Scientist: What is the target, and where does the binder sit on it?

Colleague: It is a Streptomyces protein containing a TetR family transcriptional regulator C-terminal domain. The site is mostly helical, mixing aliphatic and aromatic side chains with polar ones, including arginines, and takes in nearby loops.

Scientist: The target sequence is: MFYGTLDAEAPDPLRLFQLMVDHAEFNVTQPGLAQMYALLAAEACNEEHPAHAYFRDRYDRVVGFIERCLRHGVANGALRQGIDCNAVAREILAVSDGFQLQWGLSGGHWDMPGALRGYLDRLARTLTTDGRGLAVDS

The starting binder, a nanobody, is: EVQLVESGGGLVQPGGSLRLSCAASDYTSDFFIMGWYRQAPGKGREFVAAILGGRVTNYADSVKGRFTISRDNSKNTVYLQMNSLRAEDTAVYYCAALRDGYVPAAYWGQGTQVTVSS

Computed backbone of the complex, before any changes:
Amino acid sequence: MFYGTLDAEAPDPLRLFQLMVDHAEFNVTQPGLAQMYALLAAEACNEEHPAHAYFRDRYDRVVGFIERCLRHGVANGALRQGIDCNAVAREILAVSDGFQLQWGLSGGHWDMPGALRGYLDRLARTLTTDGRGLAVDS
Amino acid sequence: EVQLVESGGGLVQPGGSLRLSCAASDYTSDFFIMGWYRQAPGKGREFVAAILGGRVTNYADSVKGRFTISRDNSKNTVYLQMNSLRAEDTAVYYCAALRDGYVPAAYWGQGTQVTVSS
């Protein structure tokens, strides 16, 4: 699928944020293996784990993609200058992963997509030159 | 729509062997992790084995040395070779896969029954 691939052309930052929310909405309708991802990623933090290099490389690719989207927004004036785009990209991924873990622990009884939307909306308001957020009509 | 289709389950005596297969319906899907879970009657699903990128494997302690996971990336197909089967291996075995992306998407198969009975 074009959406969600790491080799796709980098969208504008607010479009990326919306795609991330859309994928979270898809995942809560597919409650199967979110726990497997969280478990394997946590185990892979051990440098001796056979998946360590794979997950490290994946995190680099995802952080890099988000960072490119943010830099695109800075370059075209949608986002303010002076943003540490790498640090913001790492924060976004950390929050997304952490929310998925919390959702799994709740047994699916927490509005994780809504929480992610709220976070990304607040973040967007701090990053955009005009102070706009993610949801236009919410 | 991507589907995971398991096959190879059946009835086998203790000490016997089975080979499970799971094929993804879409060769172009980028599944970075494929694996197997199992669920015995009255119990939760438990991890059995996973393979990342076709070469990095991980196994539950209860199956190490008896089960071997492998993958044919050209066919998006994962296999579980189960040797030295025991009664406690009796379960429905589910194929599982994670598609890569900004937020990984998880897929499950329908399950295949493995019964180990003397």

Numbering runs sequentially along each chain, with no antibody scheme. How do the two meet?

Colleague: All structures and binding effects here are predictions; none of these binders has been made or tested. In the binder's CDR3, L98 lies against target L33, M36 and Y37, D100 forms salt bridges with target R58 and R61, and Y102 sits among target L6, L16, H23 and F65. F32 in CDR1 and L52 in CDR2 both meet target Y54. Each trial is compared with the baseline, the best design so far.

Scientist: What happens with L98->E + Y102->G + V103->I?

Colleague: That is a predicted loss. The variant cannot be placed reliably, so only the old CDR3 contacts offer clues. Glutamate brings a charge to leucine's hydrophobic patch, glycine removes the tyrosine ring, and isoleucine adds bulk beside target H23. Any of these could contribute.

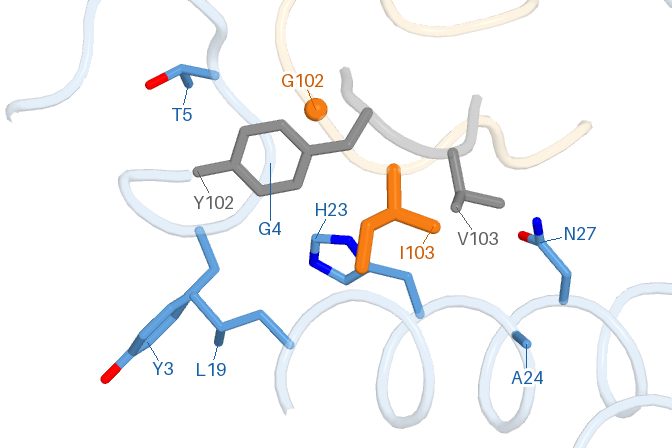
Y102->G + V103->I laid onto the baseline's pose near target L19, H23 and N27, with old side chains gray, new ones orange and target residues blue. The close-ups each come from a single predicted structure, whose polar contacts are dashed; some don't hold up in repeat predictions, and the text doesn't count them.

Scientist: And L98->R + R99->K + A106->P, also in CDR3?

Colleague: It is less likely to bind, by the model, and its new contacts are uncertain. Binder L98 and A106 both rest on target L33, while binder R99 has no stable partner. A charge at 98 or a constrained backbone at 106 may disturb that packing.

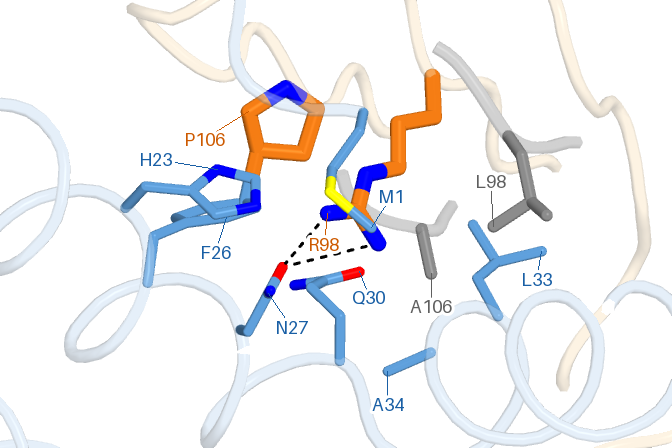
L98->R + A106->P, with target N27, Q30, L33 and A34.

Scientist: What about V56->Y + R99->M + Y102->Q?

Colleague: A predicted loss, with no dependable placement. In the baseline, V56 of CDR2 touches target P50 and A51, where tyrosine may be too bulky. Polar glutamine may also suit the leucines and phenylalanine around binder position 102 poorly. The effects cannot be separated.

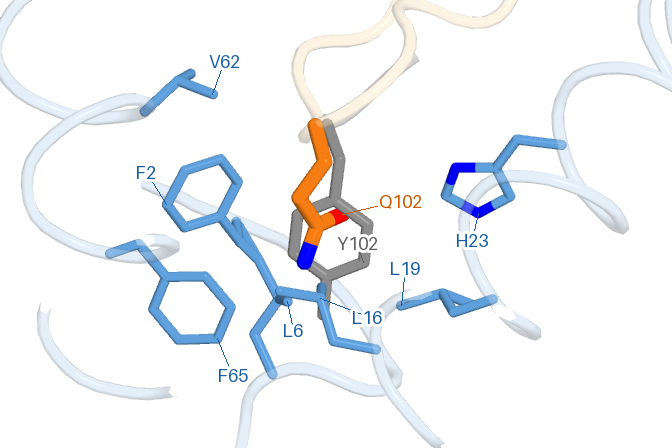
Y102->Q, with target L6, L16, H23 and F65.

Scientist: How does A106->D fare alone?

Colleague: It gives a predicted gain and becomes the baseline. Alanine simply touches target L33. Aspartate hydrogen-bonds to the backbone of target G32, L33 and A34, while its own backbone bonds to target N27. The target passes from loop into helix here, and exposed amides at a helix start suit a carboxylate, which plausibly explains the gain. Binder I33 also shifts from target M36 and L40 to L33.

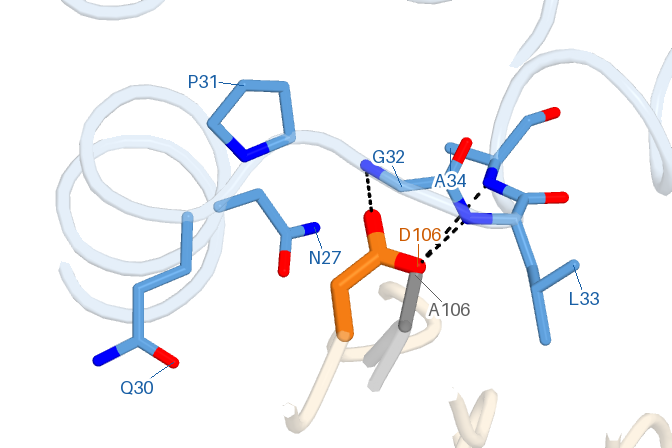
A106->D, with target N27, G32, L33 and A34.

Scientist: What does G101->I + A105->V do?

Colleague: The model makes it far less likely to bind and gives no trustworthy pose. In the baseline's CDR3, G101 bonds through its backbone to target R58, and A105 only grazes target N27. Two branched side chains might distort the loop, but these contacts do not explain so large a loss.

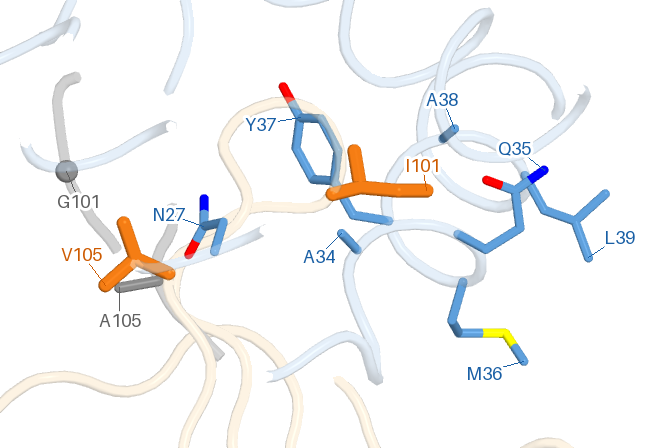
G101->I + A105->V laid onto the baseline's pose, with target N27, A34 and Y37.

Scientist: And G101->T + A105->Y, at the same positions?

Colleague: A predicted gain, so both are carried forward. Threonine keeps the backbone bond to target R58, and tyrosine reaches target H23 and F26. Packing against those rings is a plausible benefit, though neither substitution is isolated. Threonine is branched too, so branching at 101 cannot by itself explain the previous trial.

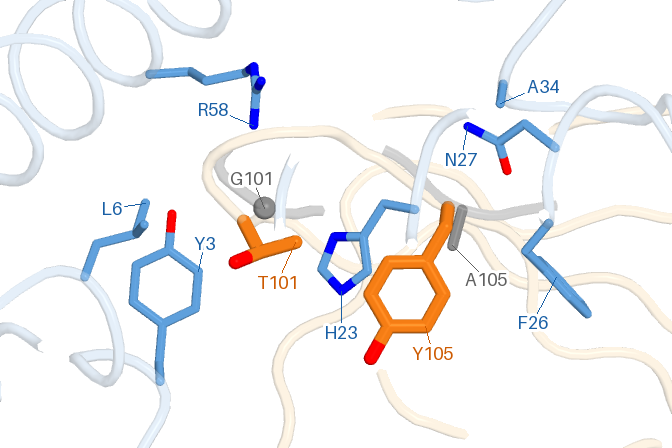
G101->T + A105->Y, with target H23, F26 and R58.

Scientist: How about D100->M + Y102->F + D106->L?

Colleague: That brings a large predicted loss, and the pose is unresolved. Methionine cannot keep the salt bridges to target R58 and R61, and leucine's side chain cannot bond to the backbone of target L33 and A34. Phenylalanine keeps the ring at 102 but drops its hydroxyl. Losing both carboxylates together may be the cost.

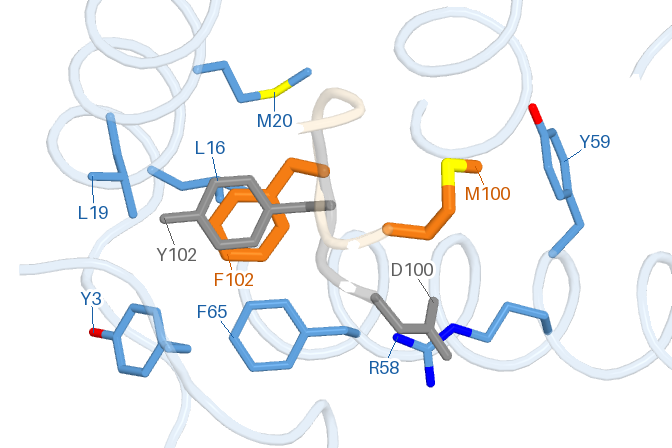
D100->M + Y102->F, with target Y3, M20, R58 and F65.

Scientist: What comes of T28->F + L52->G + V103->Q?

Colleague: By the model, it is less likely to bind. Position 28 in CDR1 has no lasting contact either way. Glycine gives up CDR2's packing against target A51, Y54 and F55. Glutamine at 103 still touches target M20 and gains a hydrogen bond to target S96, but loses valine's packing and backbone bond with target H23. The new bond may not repay those losses.

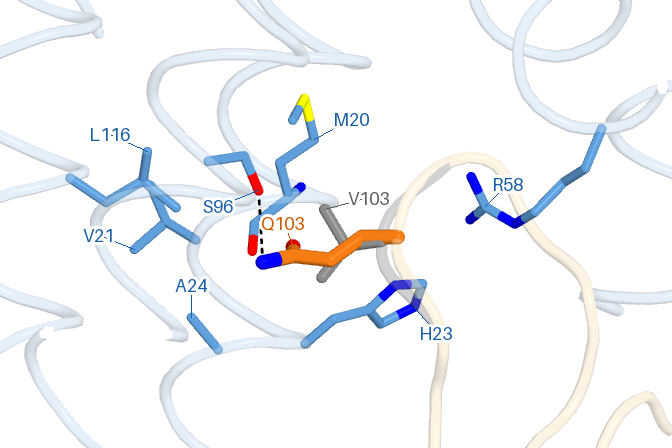
V103->Q, with target M20, H23 and S96.

Scientist: And Y102->W + P104->I?

Colleague: This pair is a predicted loss. Tryptophan occupies much the same hydrophobic patch, trading target H23 for L6. Isoleucine at 104 touches target A34 and Y37, but lacks proline's backbone bond to target N27 and its contact with R58. Binder L98 and V103 also lose some packing, suggesting that the loop settles differently.

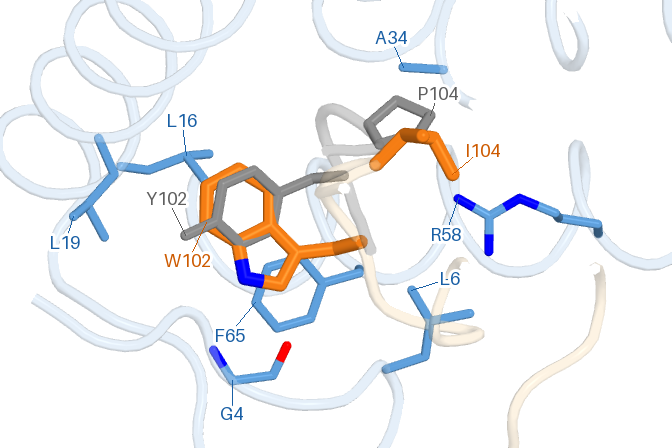
Y102->W + P104->I, with target L6, L16, A34 and F65.

Scientist: What about F32->I + Y102->P + D106->L?

Colleague: It is more likely to bind, by the model, and becomes the baseline. Isoleucine in CDR1 retains target Y37, F55 and R58 and adds Y54. Proline at 102 leaves target L16, L19 and H23, keeps M20 and F65, and reaches Y3, V62 and I66, with a backbone bond to R58. Its compact ring may fit this hydrophobic surface while stiffening the loop.

Leucine at 106 exchanges aspartate's bonds at the helix start for packing against target Q30 and L33 and a backbone bond to N27. Binder D30 also gains a salt bridge to target R61. No single substitution earns the credit, but D106->L, earlier part of a large loss, is acceptable in this company.

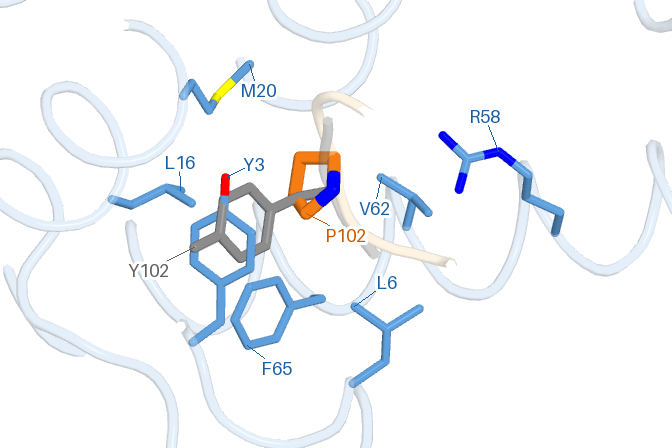
Y102->P, with target Y3, M20, R58, V62 and F65.

Scientist: How does F31->Y + V56->I + Y105->I compare?

Colleague: It comes out as a predicted loss. Binder position 31 still only brushes target Y54, and 56 still meets target P50 and A51. Isoleucine at 105 keeps target H23 and F26 but loses F2, perhaps covering these rings less well than tyrosine. The salt bridge from binder D30 also disappears, although other contacts form.

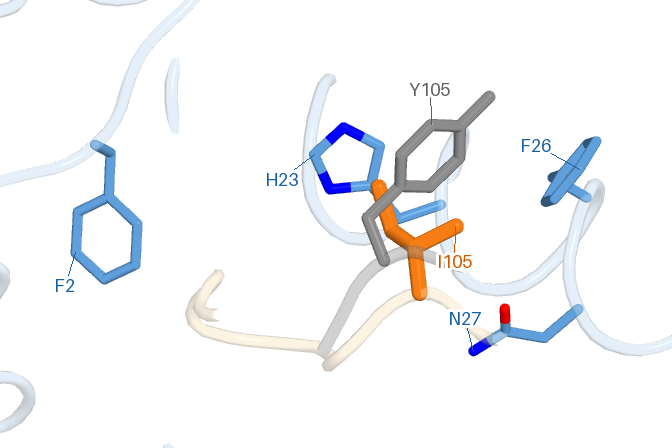
Y105->I, with target F2, H23 and F26.

Scientist: And V56->M + Y107->M?

Colleague: Binding is less likely, by the model. Methionine at 56 adds target H49 to P50 and A51, but methionine at 107 in CDR3 loses tyrosine's contact with target F2. Binder D30's salt bridge and binder P102's backbone bond also go, which may outweigh the extra packing.

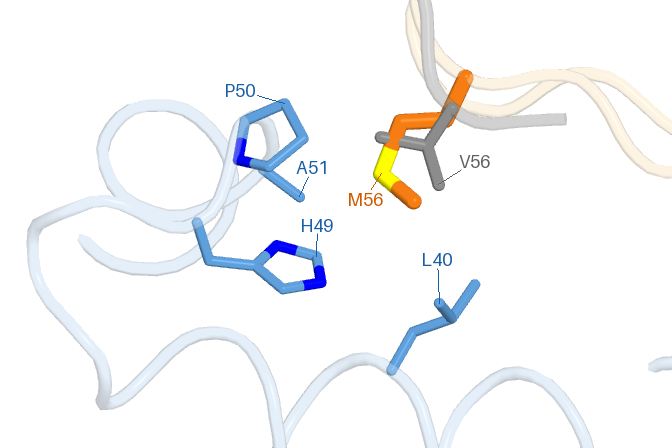
V56->M, with target H49, P50 and A51.

Scientist: What happens with L52->G + A96->D + R99->K?

Colleague: A predicted gain, and all three join the baseline. Aspartate at 96 in CDR3 keeps alanine's contact with target L33 and adds a hydrogen bond to its backbone, while the binder's framework Y37 bonds to the backbone of target G32. That helix start has polar partners again, which may offset glycine's lost packing against target L40, A51, Y54 and F55. Lysine, like arginine, only skims the target's N-terminus. Both L52->G and R99->K also appear in losing trials, so their own effects remain unclear.

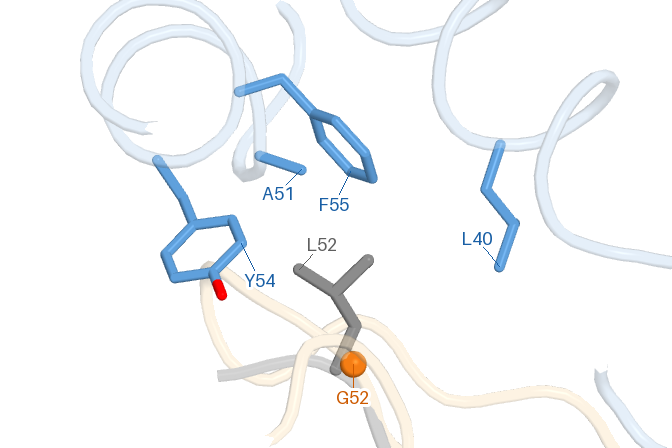
L52->G, with target L40, A51, Y54 and F55.

Scientist: And K99->H alone?

Colleague: It is about as likely to bind, by the model, so the baseline keeps lysine. Histidine replaces glancing contacts with a hydrogen bond to the backbone of target M1. A bond to a possibly mobile chain end may be worth little.

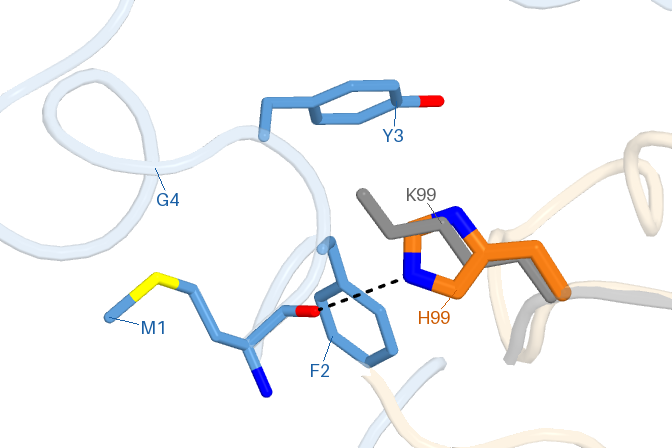
K99->H, with target M1, Y3 and G4.

Scientist: What does G53->Y + T101->D + P102->D do?

Colleague: The predicted loss is large, and no reliable pose emerges. In the baseline, binder T101 and P102 both touch target Y3 and bond through their backbones to target R58, and the proline also meets target M20, V62 and I66. Burying adjacent carboxylates there is probably costly. Tyrosine in CDR2 might also crowd target A51 and Y54, which glycine scarcely reaches.

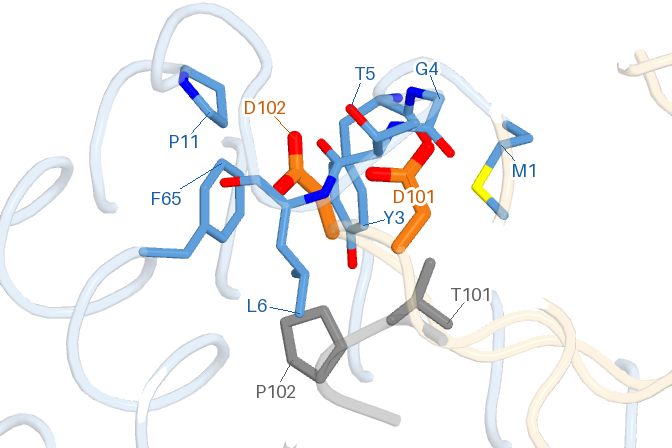
T101->D + P102->D laid onto the baseline's pose, with target Y3, L6 and F65.

Scientist: Which design is best overall?

Colleague: The one carrying F32->I + L52->G + A96->D + R99->K + G101->T + Y102->P + A105->Y + A106->L. By the model, it is far more likely to bind than the start, and its interface is confidently predicted.

Its sequence is: EVQLVESGGGLVQPGGSLRLSCAASDYTSDFIIMGWYRQAPGKGREFVAAIGGGRVTNYADSVKGRFTISRDNSKNTVYLQMNSLRAEDTAVYYCDALKDTPVPYLYWGQGTQVTVSS

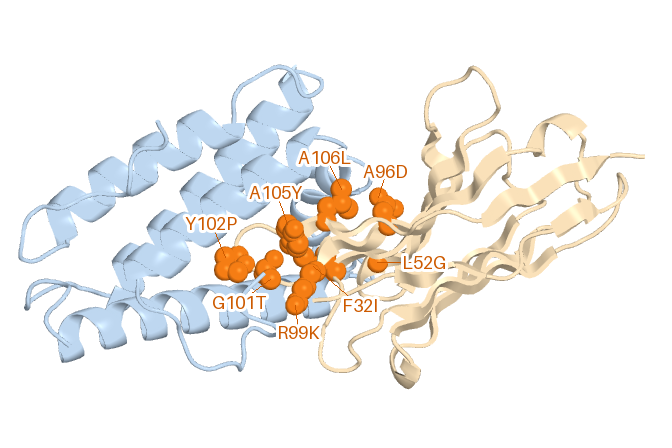
The whole final complex, with the target pale blue, the binder pale orange and side chains that differ from the start as orange spheres.

Scientist: So what does this target want from a binder?

Colleague: The predictions favor an interface carried mainly by CDR3, though most evidence comes from combined substitutions. They favor acidic binder residues, D100 and CDR1's D30, facing the target's arginines. They also favor hydrogen-bond partners for the backbone around target G32 and L33, supplied by binder D106 or by D96 with framework Y37.

For packing, they favor aliphatic binder I32 and L98 against target Y37, compact P102 and V103 against target M20, P104 with its backbone bond to target N27, and an aromatic at 105 beside target H23 and F26. Binder position 99 takes lysine or histidine about equally, and 52 can do without a side chain in the final combination.

The predictions disfavor combinations that put charge at binder 98, 101 or 102, remove the acid at 100, or enlarge V56.